Tuning a minibinder against a bacterial 3-demethylubiquinone-9 3-methyltransferase

The surface this binder covers on 3-demethylubiquinone-9 3-methyltransferase is a stretch of beta strands and their adjoining loops, with exposed hydrophobic side chains set among polar ones. The 86-residue binder lays its first two helices and the loop between them across it. All structures and outcomes here come from computation, and none has been measured in an experiment.

Target sequence: MKNSIYPCLWFDGQAQEAAKFYCSIFPNSKITADNQMVVTFELDGKKFMGLNGGPNFTFNEAVSFVIDCDTQEEIDHYWEKLTSGGGQEGNCGWLKDKYGMSWQVVPTVLPKLLSDPEKSQKVLDAYLKMKKFDIKTLEEV

Starting binder: SEEEKAQIEQLLEIFFTLLRLLGMIDDLKLQRMAIREAKKVERKIVKLDPSLKKALKIERKKAIARMKAKNRRNARRNGLGGGRRR

Structure prediction before any mutation:
């Protein structure tokens, strides 16, 4: 039996705007259905739903989306775009976008660097001081 | 057609999402908007497959009834800012 899990994001009126915002940032993205209160869309080919449910619920750090990046150019792209328009930089690759959704923009090489017995403590020390990750800095510790 | 079936499935997803949303929101203006949007989607579905008309109407009325029951509970609490106690 096929089952799919997809995020459903609660907004106070901004669901369509947010969907357009995210679709302008991620590859393989499109709005698939739109209605004043419900929008369905795809980010990087993955299904999302947005709801205009009103002010009762807000996003917090308890849920976050992780973006694995192979290159510094990808990290810089997502960091800049997702924090734009009123977002906030956080520590250790975390950020909040302008709707309060939490994201983590992380290099794919990081787990390997953290597992290297010669470098792991130095990598951890550098990582703990960063907001946006810098791959070169992590590799050259 | 397979295209129409896919379109109906997508519209049904939106329709039932709107109906579930009625149970999650308390703002009267948002509730009215959700009902209007659900009726619009219902009409699109019925145009594509008229056999669904009765079932969708039943589901919409059930969702509205649940919403109204919730609203009465909320109004009792709000009115009980100066209302009756047991």
């Amino acid at each position: 039996m096929k089952n799919s899990i997809y995020p459903c994001l609660w907004f106070d009126g901004q669901a369509q705007e947010a969907a357009k915002f995210y679709c302008s940032i991620f590859p393989n993205s499109k709005i698939t259905a739109d209605n004043q209160m419900v929008v369905t869309f795809e980010l990087d080919g993955k299904k999302f739903m947005g709801l205009n449910g009103g002010p009762n619920f807000t996003f917090n750090e308890a849920v976050s989306f992780v973006i694995d990046c192979d290159t510094q150019e990808e990290i810089d792209h997502y960091w800049e775009k997702l924090t734009s328009g009123g977002g906030q930089e956080g520590n250790c690759g975390w950020l909040k976008d302008k709707y309060g959704m939490s994201w983590q923009v992380v290099p794919t090489v990081l787990p390997k660097l953290l597992s290297d017995p010669e470098k792991s403590q130095k990598v951890l020390d550098a990582y703990l001081k960063m907001k946006k990750f810098d791959i070169k800095t992590l590799e050259e510790v | 057609s397979e295209e129409e079936k896919a379109q109906i499935e997508q519209l049904l997803e939106i329709f039932f999402t709107l109906l579930r949303l009625l149970g999650m929101i308390d703002d009267l203006k948002l509730q009215r908007m959700a009902i209007r949007e659900a009726k619009k989607v219902e009409r699109k579905i019925v145009k594509l497959d008229p056999s669904l008309k009765k079932a969708l109407k039943i589901e919409r009325k059930k969702a509205i009834a649940r919403m109204k029951a919730k609203n009465r509970r909320n109004a009792r609490r709000n009115g009980l800012g100066g209302g009756r106690r047991r």

At the start, helix 1 of the binder runs from the target's Thr32 and Ala33, over Val38 and Met49, to Trp10, with binder Glu13 forming a salt bridge to target Lys47. Helix 2 covers the target's Asn35, Gln36 and Met37. Each mutant is built on, and compared with, the working design, meaning the best one so far.

The short version for Leu18Thr + Ile25Leu + Leu30Met: likely no change in binding. In helix 1, Thr18 gives up leucine's contact with target Val38 but keeps Met37 and hydrogen bonds to Asn35. In the loop, Leu25 keeps target Gly53 and loses Trp10, while Met30 in helix 2 shifts from target Met37 to Gly53 and Gly54. Gains and losses may cancel, and the starting sequence remains the working design.

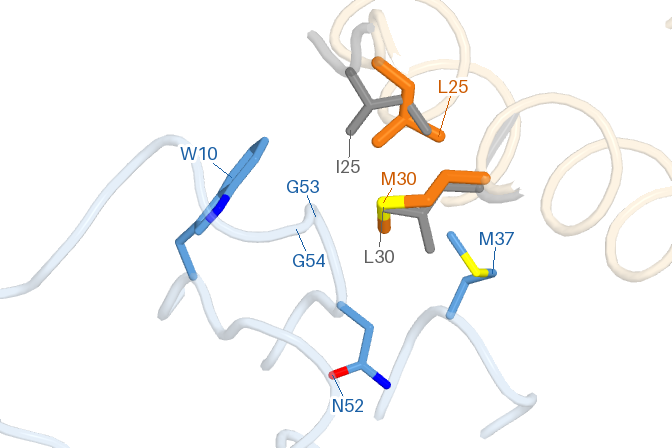
Leu30Met and Ile25Leu near target Trp10, Met37, Gly53 and Gly54, with old side chains in gray, new ones in orange and target residues in blue. Dashes in these pictures mark polar contacts in a single prediction; the text counts only contacts that most of the models share.

A note on Ile14Thr + Met24Tyr + Leu30Tyr: predicted affinity weakens. In helix 1, the more polar Thr14 loses target Val38, and Tyr24 loses target Phe57. Tyr30 reaches further than leucine, even hydrogen bonding to target Asp12, but binder Leu21 comes off target Met37 and binder Ile25 off Trp10. The new contacts apparently don't repay the lost hydrophobic ones, so nothing is kept.

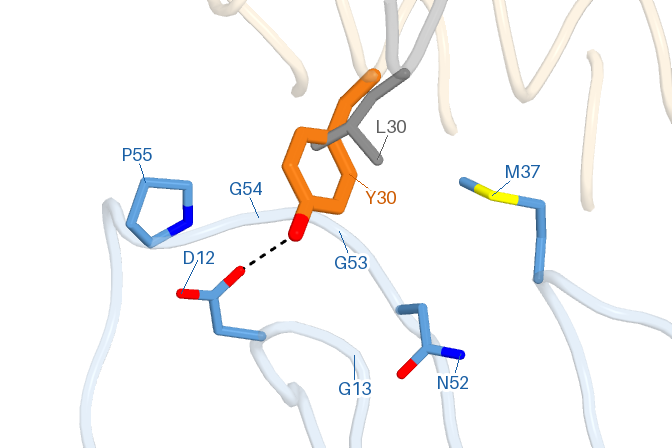
Leu30Tyr with target Asp12, Met37, Asn52, Gly53 and Gly54.

Per the model, Thr17Ala + Leu18Thr probably enhances recognition of the target. Ala17 covers target Val38 and Met49 as threonine did, and Thr18 again hydrogen bonds to target Asn35. Binder Leu21 now also reaches target Leu51 and Gly53, and binder Glu37 bonds to the backbone of target Gln36. Smaller side chains may let helix 1 settle closer. This pair becomes the working design.

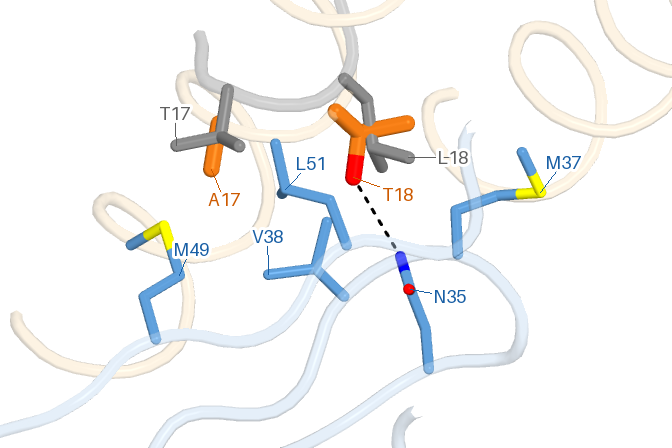
Leu18Thr and Thr17Ala facing target Asn35, Met37, Val38 and Met49.

Glu9Ala + Ile14Arg leaves us with a far weaker predicted binder. The complex can no longer be modelled with confidence, so there are no new contacts to read. Binder Glu9 has no lasting contact to lose, whereas Ile14 sits against target Ala33, Asn35 and Val38. A long, charged arginine in that snug spot is the likelier problem. Both mutations are dropped.

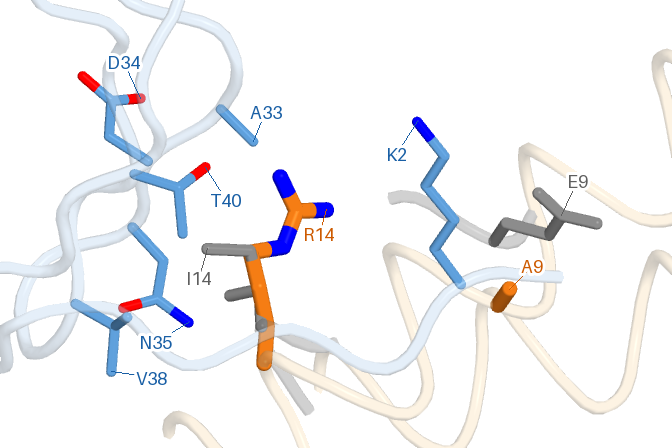
Ile14Arg and Glu9Ala with target Ala33, Asp34, Asn35 and Val38.

Predicted affinity following Ile14Val + Val41Thr + Lys57Arg turns out higher. Val14 keeps isoleucine's target partners and adds Asp34. In helix 2, Thr41 has about the shape of valine, but its hydroxyl turns a simple contact with target Asn35 into a hydrogen bond. Arg57, in helix 3, stays off the interface. The first two look like the useful changes, though neither is tested alone, and all three go into the working design.

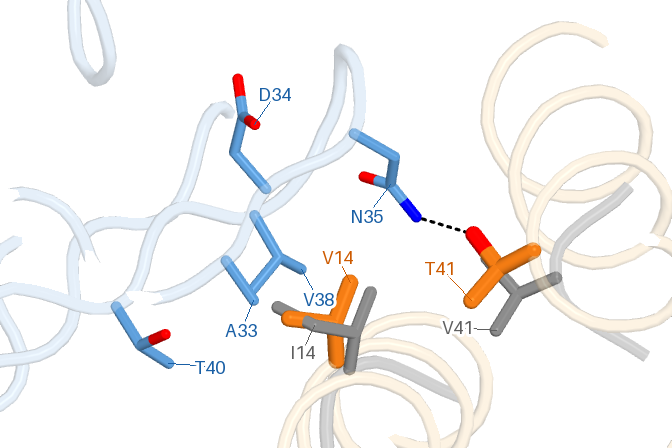
Ile14Val and Val41Thr around target Ala33, Asp34, Asn35 and Val38.

The short version for Thr18Ser + Ile25Leu + Ala34Glu: likely much worse binding. Ser18 still bonds to target Asn35 but, lacking threonine's methyl, loses Met37. Leu25 again loses target Trp10. In helix 2, Glu34 puts a carboxylate against the hydrophobic target Met37, where alanine used to sit. Burying that charge could be costly, although the blame can't be divided here. The working design stays.

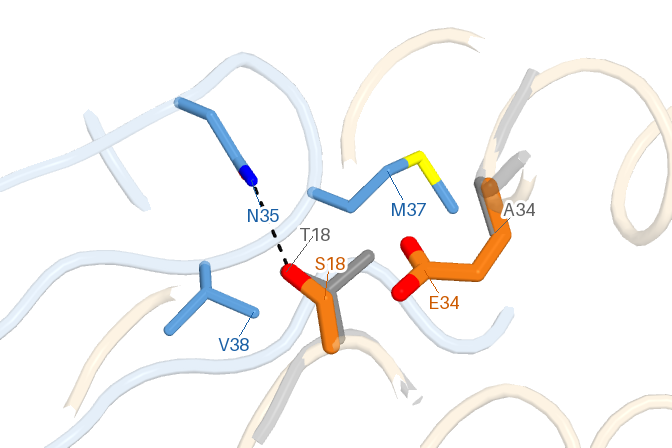
Thr18Ser and Ala34Glu beside target Asn35, Met37 and Val38.

As for Glu13Val + Leu21Tyr + Lys40Asp, predicted affinity weakens sharply. Val13 can make neither the salt bridge to target Lys47 nor the hydrogen bond to Tyr6. Tyr21 gains a bond to the backbone of target Gly53 but loses Trp10, as do binder Met24 and Ile25, which suggests that the larger ring disturbs the local fit. Asp40 gives up only a faint contact with target Gln36. None is kept.

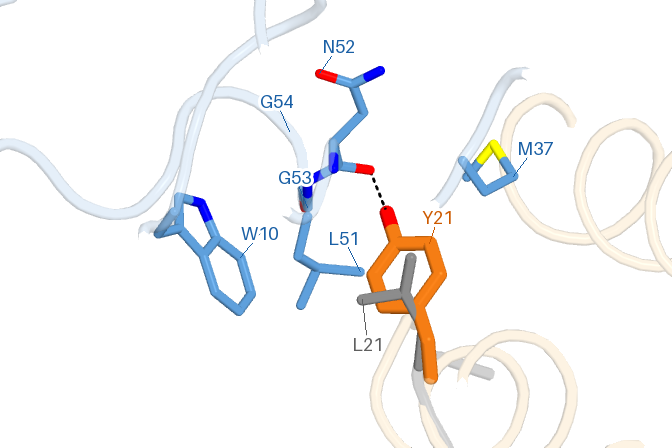
Leu21Tyr among target Trp10, Met37, Leu51, Asn52 and Gly53.

Per the model, Leu30Met + Gly82Pro probably leaves recognition of the target intact. Leu30 only grazes target Met37, Gly53 and Gly54, and methionine lies more fully against the two glycines, while binder Ile25 slips off target Trp10. Pro82, in the binder's tail, makes no lasting contact. The working design is unchanged.

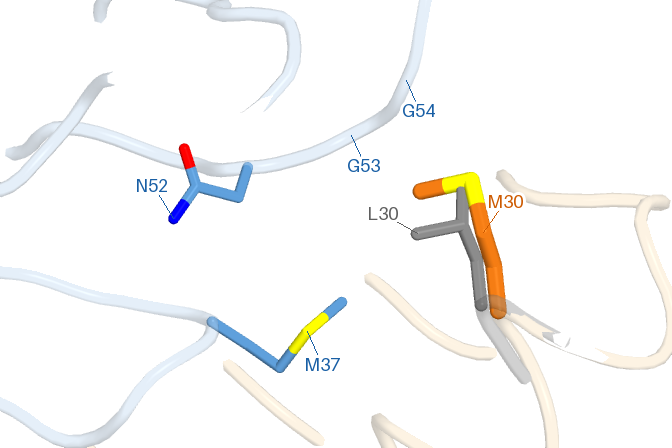
Leu30Met next to target Met37, Asn52, Gly53 and Gly54.

Leu30Met + Ala65Lys gives what is predicted to be an equally good binder. Met30 finds the same target glycines, this time with no loss elsewhere, and Lys65 in helix 3 doesn't engage the target. Extra contact with that glycine loop seems to be worth little, and neither mutation is adopted.

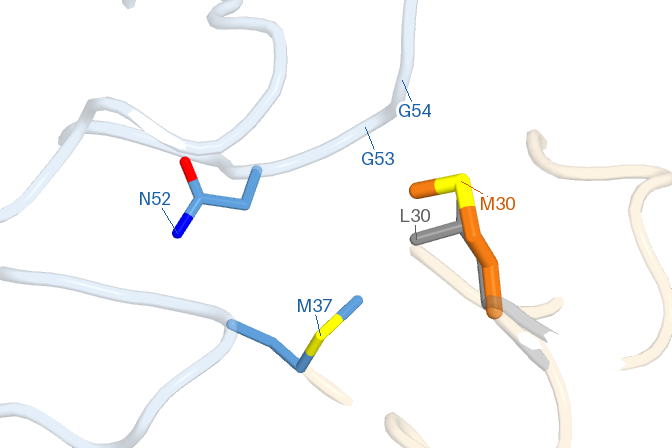
Leu30Met alongside target Gly53 and Gly54, with Met37 and Asn52 nearby.

Modelled affinity following Glu13Gln + Ile25Asn + Met33Ser comes out lower. Gln13 replaces the salt bridge to target Lys47 with a neutral hydrogen bond and loses Tyr6, Thr40 and Met49. Asn25 bonds to the backbone of target Gly53, but both it and binder Leu21 lose Trp10. Ser33 still touches target Met37. Hydrogen bonds seem a poor exchange for a charge pair and hydrophobic cover, so the mutant is set aside.

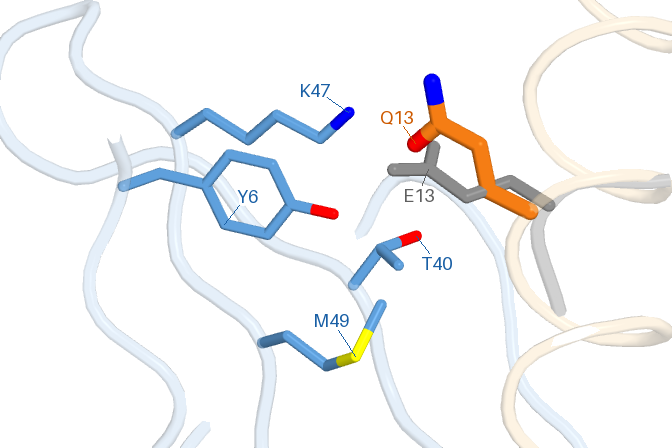
Glu13Gln with target Tyr6, Thr40, Lys47 and Met49.

The short version for Ile25Tyr + Ala34Lys + Glu37Ala: likely far worse binding. The model finds no reliable placement, so only the old contacts can guide us. Tyr25 adds bulk near target Trp10, Lys34 brings a long, charged chain to target Met37, and Ala37 removes the side chain that lay along target Asn35, Gln36 and Met37. Any of these could be responsible, and all are dropped.

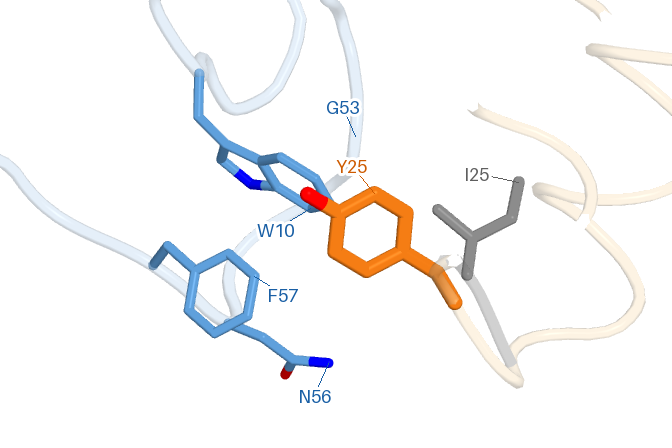
Ile25Tyr, laid onto the earlier design's pose, near target Trp10, Gly53, Asn56 and Phe57.

With Ala6Glu + Glu13Asp + Ile25Leu, predicted affinity for the target improves. The shorter Asp13 keeps the salt bridge to target Lys47 while letting go of Tyr6, Thr40 and Met49. Leu25 holds only target Gly53, and Glu6 in helix 1 has no lasting partner. Binder Thr18 also loses target Met37, and binder Leu21 loses Gly53. The contacts don't explain the gain, though they suggest that charge is what counts at binder position 13. All three join the working design.

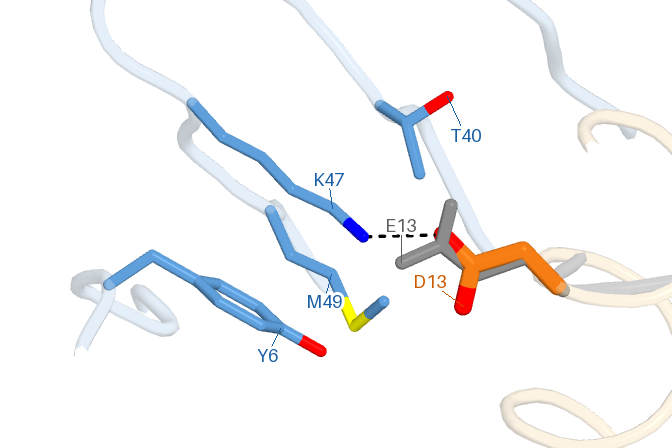
Glu13Asp with target Lys47 and the neighboring Tyr6, Thr40 and Met49.

Per the model, Val14Ala + Leu30Phe probably impairs recognition severely. Valine sits firmly against target Ala33, Asp34, Asn35 and Val38, whereas alanine hardly reaches that patch and presumably leaves a gap. Phe30 lies against target Gly54 and Pro55, and its bulk may contribute too. The working design is retained.

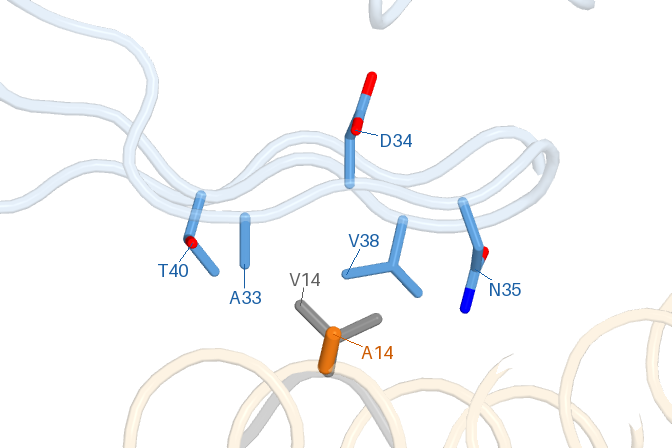
Val14Ala opposite target Ala33, Asp34, Asn35 and Val38.

Ile8Val + Leu30Met + Arg66Lys leaves the binder about as strong as before, by prediction. Val8 in helix 1 and Lys66 in helix 3 are conservative swaps off the interface. Met30 once more rests on target Gly53 and Gly54 without apparent benefit, so none is carried forward.

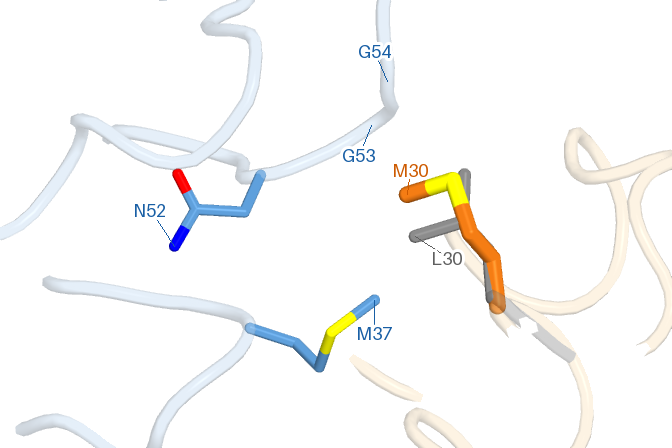
Leu30Met by target Met37, Asn52, Gly53 and Gly54.

Computed affinity following Gln10Ala + Val14Asn + Arg20Glu turns out lower. Among these helix 1 changes, Ala10 still touches target Thr32, and Glu20 loses only a marginal contact with target Met49. Asn14 looks good on paper, hydrogen bonding to target Asn35 and the backbone of Val38. But an amide must shed water to sit there, which may cost more than the bonds return. Val14 stays, as does the rest of the working design.

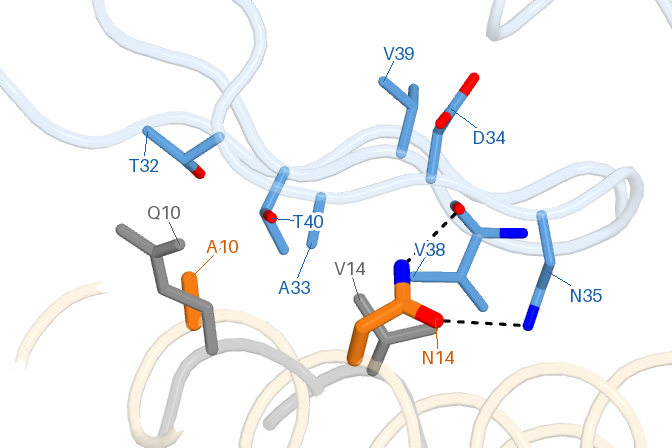
Val14Asn and Gln10Ala with target Thr32, Ala33, Asp34, Asn35 and Val38.

The short version for Ala17Thr + Leu30Val + Glu37Gln: likely much worse binding. The contacts hardly explain it. Thr17 still meets target Val38 and Met49, Val30 only skims the target, and Gln37 keeps glutamate's contacts, including the bond to the backbone of target Gln36. Renewed bulk at binder position 17 or the lost charge at 37 might matter. The mutant is discarded.

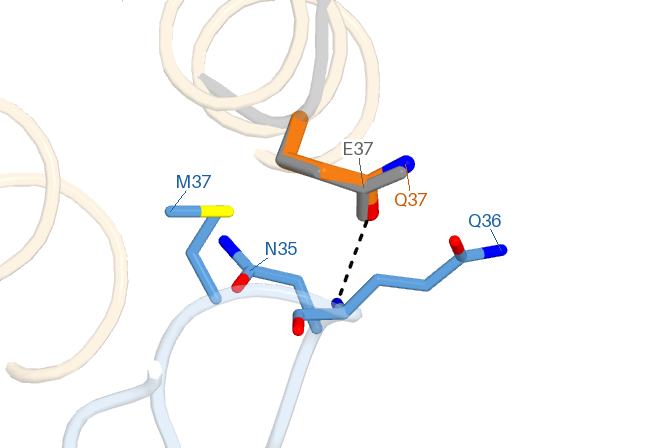
Glu37Gln along target Asn35, Gln36 and Met37.

A note on Asp13His + Ala17Lys + Leu21Ile: predicted affinity drops steeply. His13 trades the salt bridge to target Lys47 for a hydrogen bond. Lys17 reaches target Tyr6, but brings bulk and positive charge over Val38 and Met49. Ile21 loses target Trp10, and binder Val14 loses target Val38, consistent with helix 1 seating less well. Nothing is adopted.

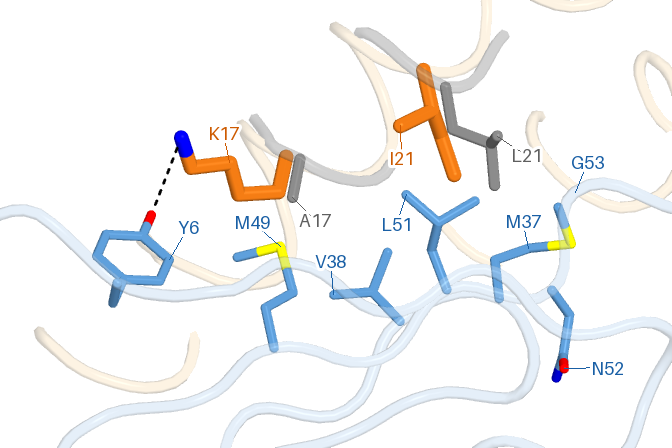
Leu21Ile and Ala17Lys over target Tyr6, Met37, Val38, Met49 and Leu51.

Per the model, Arg20Met + Glu37Leu + Lys44Leu probably does major damage to recognition, and no dependable complex emerges. Binder Arg20 and Lys44 only brush target Met49 and Asp34, respectively. Glu37 has much more to lose, since a leucine side chain can't hydrogen bond to the backbone of target Gln36. That makes it the main suspect, and the working design stands.

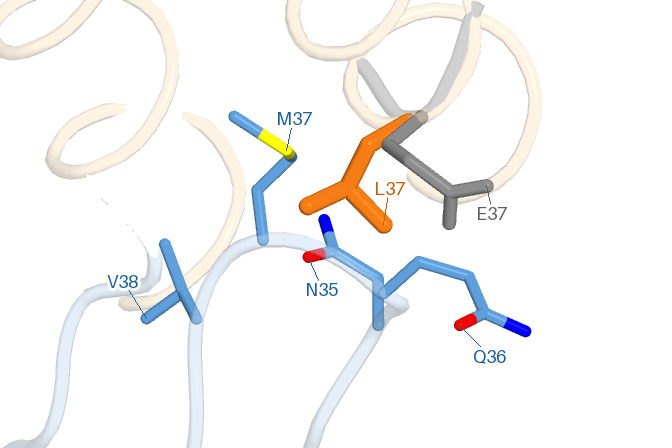
Glu37Leu, laid onto the earlier design's pose, beside target Asn35, Gln36, Met37 and Val38.

Ile8Val + Ala55Gly yields a binder expected to be equally good. Neither position, in helices 1 and 3 respectively, has a lasting target contact before or after, which fits the lack of effect. Neither mutation is kept.

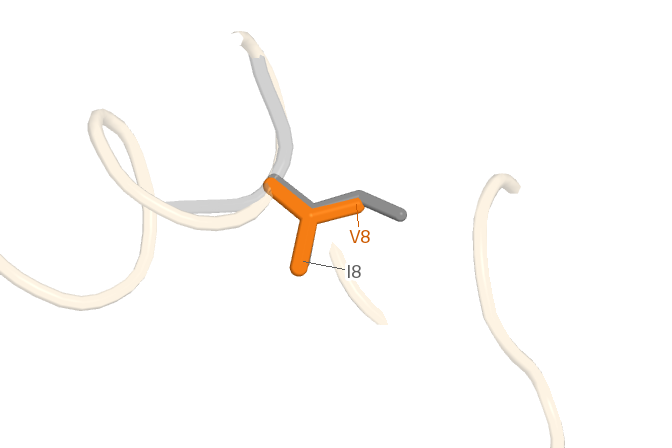
Ile8Val, with no target residue close enough to be drawn.

The best design overall is therefore the starting binder with Ala6Glu + Glu13Asp + Ile14Val + Thr17Ala + Leu18Thr + Ile25Leu + Val41Thr + Lys57Arg. It is predicted to bind far better than the start, with a confidently modelled interface.

Final binder: SEEEKEQIEQLLDVFFATLRLLGMLDDLKLQRMAIREAKKTERKIVKLDPSLKKALRIERKKAIARMKAKNRRNARRNGLGGGRRR

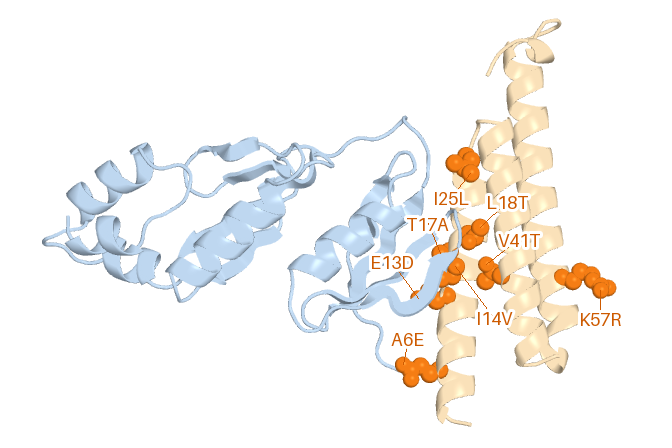
The whole final complex, with the target in pale blue, the binder in pale orange and side chains that differ from the start as orange spheres.

So what does this target want? Bearing in mind that the mutations came in groups, the predictions favor a close-fitting helix 1. That means a compact, branched hydrophobe such as valine at binder position 14, alanine at 17 over target Val38 and Met49, and leucine at 21 against target Trp10, Met37 and Leu51. Binder Met24 also covers Trp10 and Leu25 meets target Gly53, while binder Met33 and Ala34 flank target Met37.

For the polar contacts, the predictions favor an acid at binder position 13 for target Lys47, threonines at 18 and 41 for target Asn35, and glutamate at 37 beside target Gln36. Every mutant that removes the acid at 13 or 37 fares worse.

They argue against polar or very small residues at binder position 14, anything larger than alanine at 17, charges at 34, and aromatic rings at 21, 24, 25 or 30. Methionine at 30 appears to be tolerated without helping. An added hydrogen bond looks promising when the side chain still fits and the nearby hydrophobic contacts largely survive.